Q: The target is an ACT domain-containing protein from Natranaerobius trueperi, with this sequence: MSVVIMLNDRSGALAEVLKVLAAARANVLTINQGIPIHGVSNVSIFFDTQFLILDIQTVIQNIEQLQNVKSVEVVGQKDSN

The starting minibinder is: SSIKLSKRQKKFLKDTAERLLKNLKTQMEILEARAEAIPELPEEEREKAYAYHERTRRHLESFIEELKELIKEAEEELEEAES

Predicted starting complex, target first:
Amino acid sequence: MSVVIMLNDRSGALAEVLKVLAAARANVLTINQGIPIHGVSNVSIFFDTQFLILDIQTVIQNIEQLQNVKSVEVVGQKDSN
Amino acid sequence: SSIKLSKRQKKFLKDTAERLLKNLKTQMEILEARAEAIPELPEEEREKAYAYHERTRRHLESFIEELKELIKEAEEELEEAES
């Protein structure tokens, strides 16, 4: 599953996202840096949903609610369940 | 906001951050190797290529530092939980 996350340009924003994913047992495989737009960092995160303990919509909502996250866009989804 | 993780979740997070750190360092090596070819580009393209390289390198370095701090924090918290 791939998401593109728009982060505020503040220290610790990526760490907060990773903590949400770890709490849900999402296995993060890779991250890729996007081009910043007006001080907003874009990060693409690819993670495995095979062992997720929350539904994916809940995980997305938990990321979206982070103070340093402006938006989350689902780019690709593979449901291995 | 503060996210509380169990001891097991902190170990999982630390392991994830360590794998991503290795992956980002490899991405940095590739970026630097590709930059060696920038002088071979048509002159009109070099300035943009250097700017892209600098911007990308800076963001990779920022992510690498965040992962290092996250690993250090997780190690300290796991050690405190054992005492």

All structures and binding effects here are computed estimates that experiments would have to confirm.

The first candidate has leucine in place of the binder's Arg19, isoleucine in place of Leu20 and glutamine in place of Phe63. Arg19 hydrogen-bonds to the target's Val28 backbone, Leu20 lies against its Leu18, Val28, Thr30 and Ile31, and Phe63 covers its Leu14 and Val43. What happens?

A: It ranks far lower, with no reliable placement on the target. Leucine's side chain cannot supply arginine's hydrogen bond, but any of the swaps could be responsible.

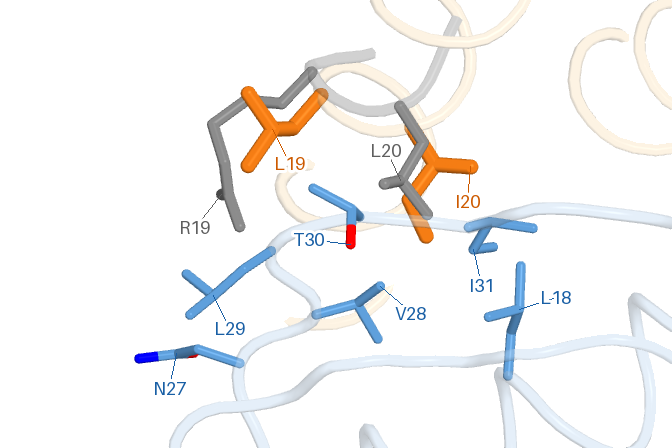
Isoleucine in place of Leu20 and leucine in place of Arg19 near target Val28 and Ile31, with old side chains gray, new ones orange and target residues blue. Here and below, any dashes link polar atoms that lie close in one sampled model; a bond that most other predictions lack is treated as absent in the text.

Q: Next come tyrosines in place of binder Phe12 and Leu13, and aspartate in place of Glu66. Phe12 touches target Ala22, Ala26 and Asn27; Leu13 meets target Leu18, Lys19 and Ala22; Glu66 hydrogen-bonds to the target's backbone at Leu14 and Ala15.

A: This comes out far behind in the prediction, its binding geometry uncertain. Tyrosine may be too bulky for Leu13's niche, though that swap is not isolated.

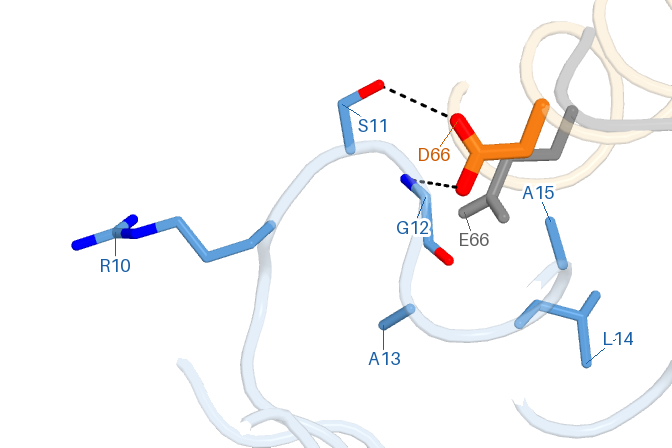
Aspartate in place of Glu66, near target Gly12, Leu14 and Ala15.

Q: What about leucine in place of binder Ile3, methionine in place of Arg8 and alanine in place of Leu67? Ile3 rests on target Lys19 and Val20, Arg8 has no lasting contact, and Leu67 grazes target Leu18.

A: The candidate ranks worse. No dependable complex emerges, so contacts cannot explain why.

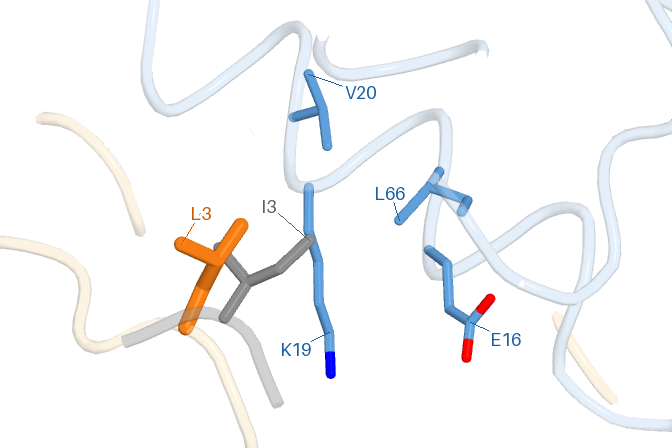
Leucine in place of Ile3, near target Lys19 and Val20.

Q: Take alanine in place of binder Phe63, lysine in place of Glu66 and methionine in place of Glu73. These positions respectively cover target Leu14, hydrogen-bond to its backbone and form a salt bridge with target Lys19.

A: It underperforms badly in silico, without settling into a trustworthy pose. Losing a large hydrophobic side chain and both carboxylates probably strips too much from the binder's second helix.

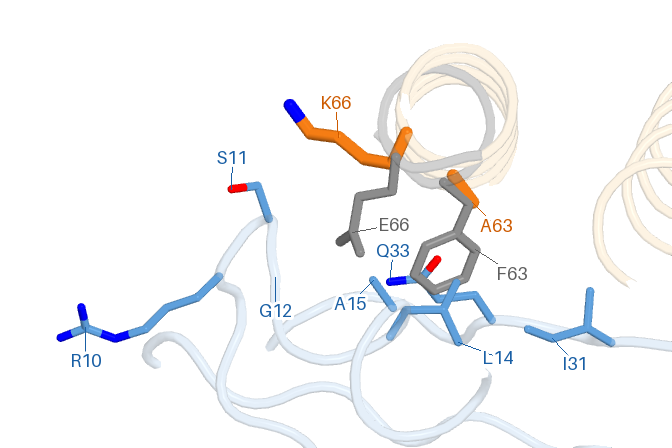
Lysine in place of Glu66 and alanine in place of Phe63, near target Gly12, Leu14 and Gln33.

Q: And serine in place of binder Thr56, which brushes target Gln33, with asparagine in place of Phe63, which covers target Leu14 and Val43?

A: This ranks higher and becomes the parent sequence. Asn63 still touches target Leu14 and hydrogen-bonds to target Gln33, as do the backbones of binder Ser56 and Leu60. Satisfying that glutamine's amide plausibly outweighs losing the aromatic ring, though the swaps share the credit.

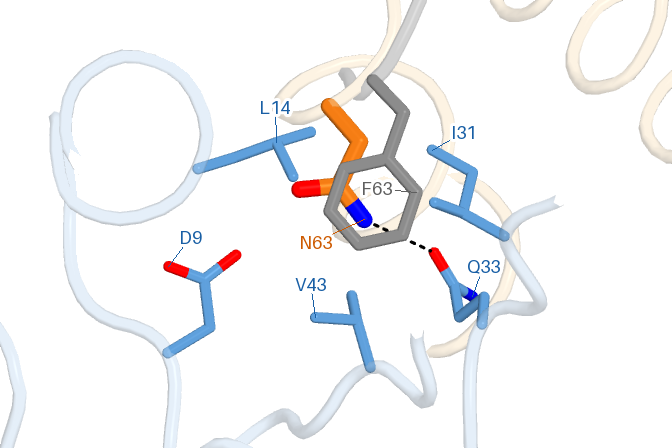
Asparagine in place of Phe63, near target Leu14, Gln33 and Val43.

Q: Now the binder gets glutamate in place of Gln9, glutamine in place of Asn23 and methionine in place of His59. Gln9 hydrogen-bonds to the target's Ala23 backbone and Asn23 to its Thr30, while His59 touches its Gln33, Pro36 and Ser41.

A: By the model, it is more likely to bind, and all three swaps carry forward. Glu9 forms a salt bridge with target Arg25, Gln23 hydrogen-bonds to the target's backbone at Leu29 and Ile31, and Met59 lies against target Gln33 and Ser41. Binder Gln27 also gains a bond to the target's Gln33 backbone. Charge pairing and a longer reach toward the target's strand may both help.

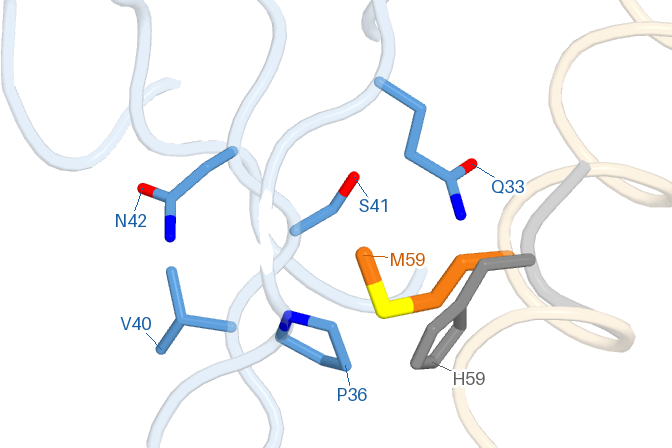
Methionine in place of His59, near target Gln33, Pro36 and Ser41.

Q: Consider methionine in place of binder Leu5, isoleucine in place of Glu9 and phenylalanine in place of Leu13. Leu5 touches target Lys19 and Ala23, Glu9 pairs with target Arg25, and Leu13 sits against the target's helix.

A: The candidate ranks far worse, and its position on the target is unresolved. Isoleucine cannot form the salt bridge, and phenylalanine may crowd the helix.

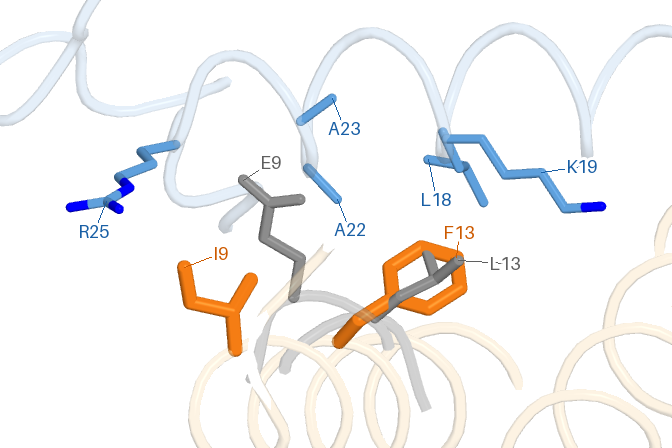
Phenylalanine in place of Leu13 and isoleucine in place of Glu9, near target Leu18, Ala22 and Arg25.

Q: What does leucine in place of binder Gln27 do alone? The glutamine hydrogen-bonds to target Asn32 and the backbone of target Ile31 and Gln33.

A: It falls far behind in the prediction. Leu27 makes no persistent contact, and binder Gln23 loses touch with target Thr30. This strand edge apparently needs a hydrogen-bond donor and acceptor, which an amide supplies and a hydrocarbon cannot.

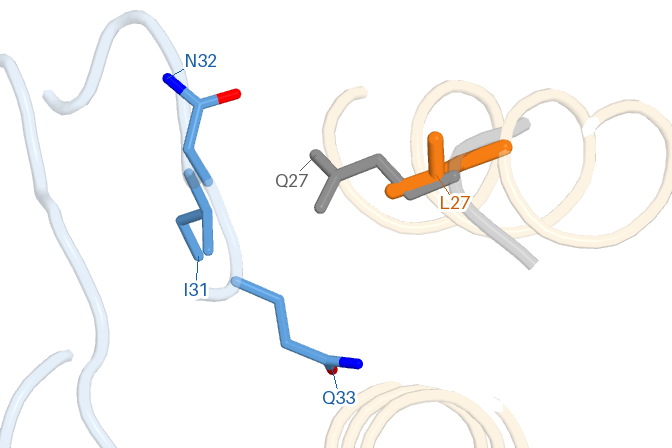
Leucine in place of Gln27, near target Ile31, Asn32 and Gln33.

Q: Suppose the binder has phenylalanine in place of Leu20, leucine in place of Met59 and tyrosine in place of Leu67. Leu20 sits among target Leu18, Val28, Thr30 and Ile31, Met59 meets target Gln33 and Ser41, and Leu67 touches target Leu14.

A: It ranks much lower, with no convincing docked arrangement. The added rings may overfill the interface.

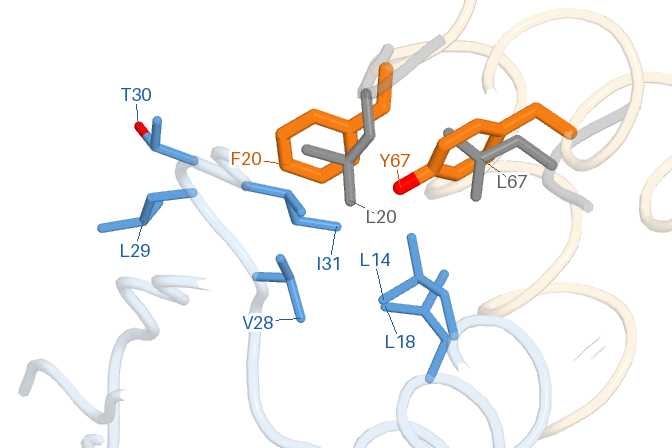
Phenylalanine in place of Leu20 and tyrosine in place of Leu67, near target Leu14, Leu18 and Ile31.

Q: How about just phenylalanine in place of binder Leu13, which contacts target Leu18, Lys19 and Ala22?

A: The model finds it far less likely to bind. Phe13 keeps those neighbors, but binder Glu66 and Leu67 stop nestling against target Leu14. The ring may wedge the partners apart, which would fit the earlier candidates with aromatics here.

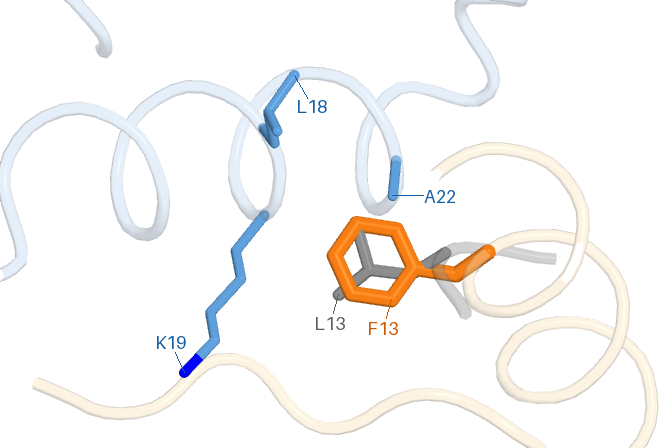
Phenylalanine in place of Leu13, near target Leu18, Lys19 and Ala22.

Q: And leucine in place of binder Ala74, which has no regular contact with the target?

A: It outperforms the parent sequence in silico and replaces it. Leu74 makes no lasting contact either, and binder Glu66 loses touch with target Ser11, so contacts do not explain the gain. Better packing within the binder is one possibility.

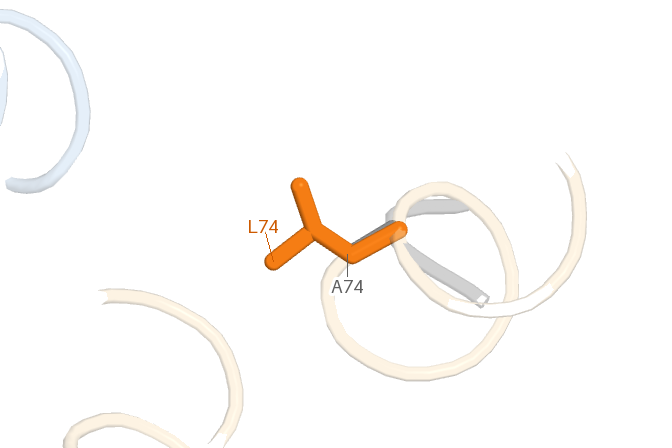
Leucine in place of Ala74, with no target residue close enough to draw.

Q: Next are aspartate in place of binder Phe12, threonine in place of Arg55 and methionine in place of Glu66. Phe12 touches target Asn27, and Arg55 skims target Pro36 and Gly39. Glu66 bonds to the target's backbone at Gly12, Leu14 and Ala15, but lies near the like-charged target Asp9.

A: It ranks about level, so the parent sequence stays. Asp12 loses contact, Thr55 meets target Pro36, and Met66 lies along target Gly12 to Ala15. New packing and relief from repulsion may offset the lost hydrogen bonds.

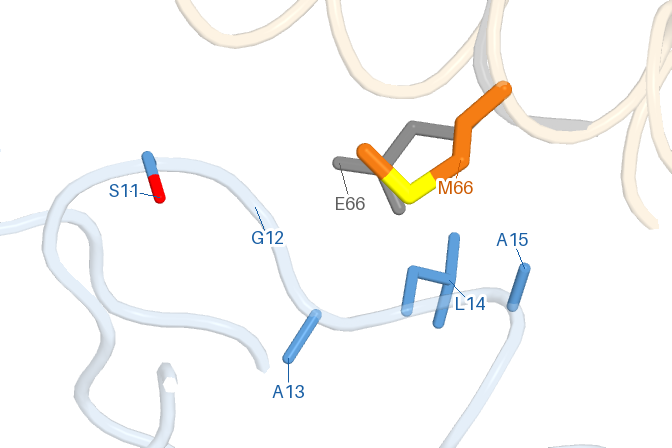
Methionine in place of Glu66, near target Ser11 to Ala15.

Q: What about only glutamate in place of binder Arg55, at the fringe of target Pro36 and Gly39?

A: The ranking hardly moves, and the swap is not kept. Glu55 rests against target Pro36, but charge seems to matter little beside these uncharged loop residues.

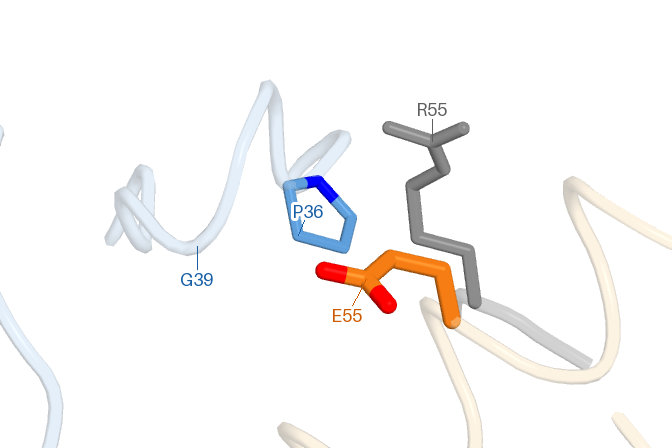
Glutamate in place of Arg55, near target Pro36 and Gly39.

Q: Take methionines in place of binder Leu60 and Leu70, and threonine in place of Asn63. Leu60 and Asn63 engage target Gln33, Asn63 also touches target Leu14, and Leu70 meets target Ala15.

A: This comes out behind in the prediction. Met70 adds target Leu18, and Thr63 still bonds to target Gln33. However, Thr63 loses target Leu14, and the backbone bonds from binder positions 56 and 60 disappear. A looser hold on that glutamine may be the cost.

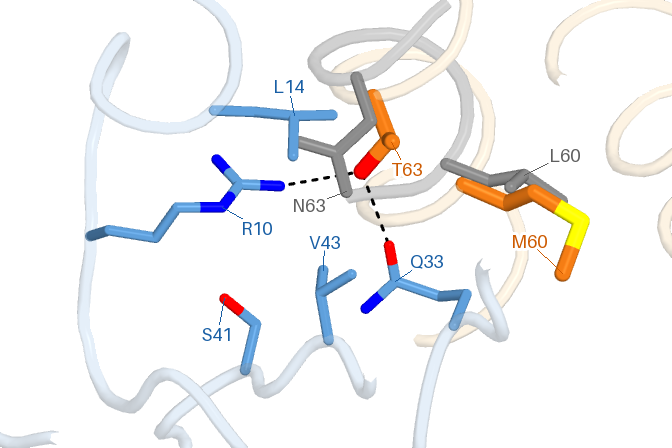
Threonine in place of Asn63 and methionine in place of Leu60, near target Leu14 and Gln33.

Q: Now comes methionine in place of binder Gln27, which hydrogen-bonds along target Ile31 to Gln33. With it come phenylalanine in place of Leu20 and tyrosine in place of Leu67, where the leucines touch target Leu18 and Leu14 respectively.

A: The candidate underperforms heavily in silico. Both rings find contacts, Phe20 along target Val28 to Ile31 and Tyr67 with target Leu14 and Leu18. Yet Met27 disengages, and binder Gln23 loses its bonds to the target's backbone. As with leucine at 27, lost strand bonding is a likely cause, perhaps compounded by the rings.

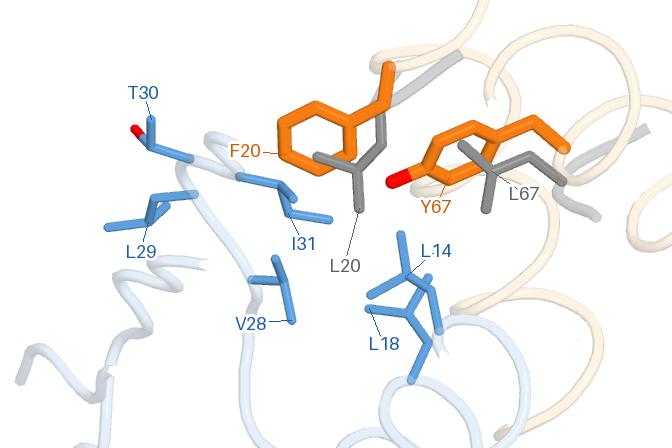
Phenylalanine in place of Leu20 and tyrosine in place of Leu67, near target Leu14, Leu18 and Val28 to Ile31.

Q: What of valine in place of binder Ile3, glutamate in place of Arg55 and aspartate in place of Glu66? Ile3 touches target Lys19 and Val20, Arg55 grazes target Pro36, and Glu66 bonds to the target's backbone near its Asp9.

A: It ranks better and becomes the parent sequence. Val3 keeps target Lys19, Glu55 meets target Pro36, and Asp66 hydrogen-bonds to the backbone of target Gly12, Ala13 and Leu14. The shorter acid may cap the start of that helix while avoiding target Asp9. Glu55 alone changed little, which points toward the other swaps without separating them. The earlier setback with Asp66 may have come from the accompanying tyrosines.

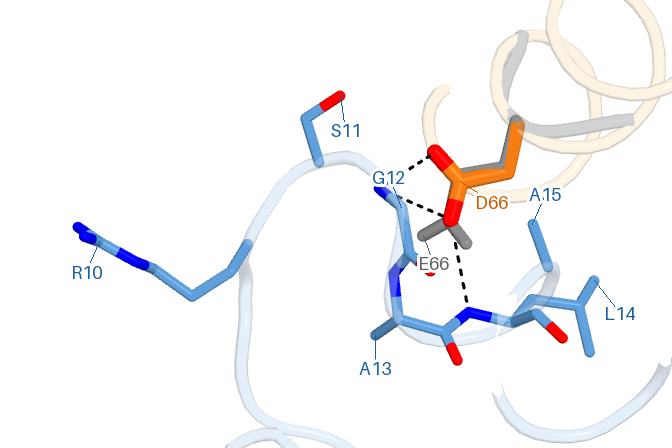
Aspartate in place of Glu66, near target Gly12, Ala13 and Leu14.

Q: And leucine in place of binder Lys7, phenylalanine in place of Leu24 and asparagine in place of Glu40? Only Leu24 has a steady contact, with target Ile31.

A: The prediction is essentially a tie, leaving the parent sequence unchanged. Phe24 reaches target Leu14 as well as Ile31, while Leu7 and Asn40 stay out of contact. There seems to be room for a ring here, without evident benefit.

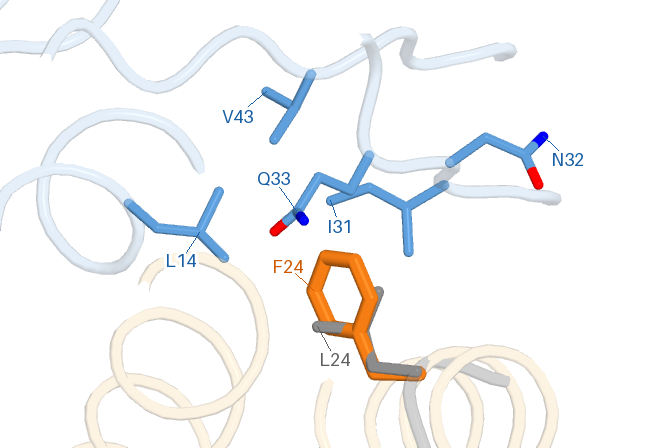
Phenylalanine in place of Leu24, near target Leu14 and Ile31.

Q: Which design is best overall?

A: The current parent sequence ranks far higher than the start, with a confidently predicted interface. It carries Val3, Glu9, Gln23, Glu55, Ser56, Met59, Asn63, Asp66 and Leu74, and reads: SSVKLSKREKKFLKDTAERLLKQLKTQMEILEARAEAIPELPEEEREKAYAYHEESRRMLESNIEDLKELIKELEEELEEAES

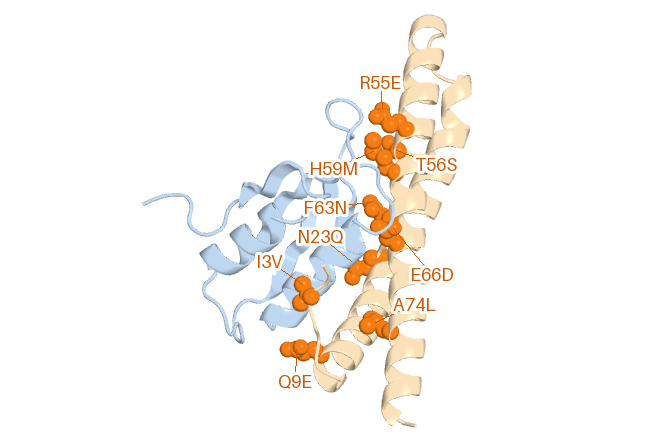
The whole final complex, with the target pale blue, the binder pale orange and side chains that differ from the start as orange spheres.

Q: What does this target want from a binder?

A: The predictions favor hydrogen bonds along the target's Val28 to Gln33 strand, supplied by binder Arg19, Gln23 and especially Gln27. Binder Asn63 and the backbone at 56 and 60 hold target Gln33, with Met59 against the neighboring loop. Leucines at binder 13, 20, 67 and 70 cover the hydrophobic patch around target Leu14 and Leu18. Acids suit the edges: binder Glu9 pairs with target Arg25, Glu73 with target Lys19, and Asp66 meets the backbone at the start of the target's helix. Binder positions 24 and 55 appear tolerant.

The clearest things to avoid, by the model, are a nonpolar side chain at binder position 27 and an aromatic ring at 13. Rings at 20 and 67 also look unfavorable, though they only appear together and alongside other swaps.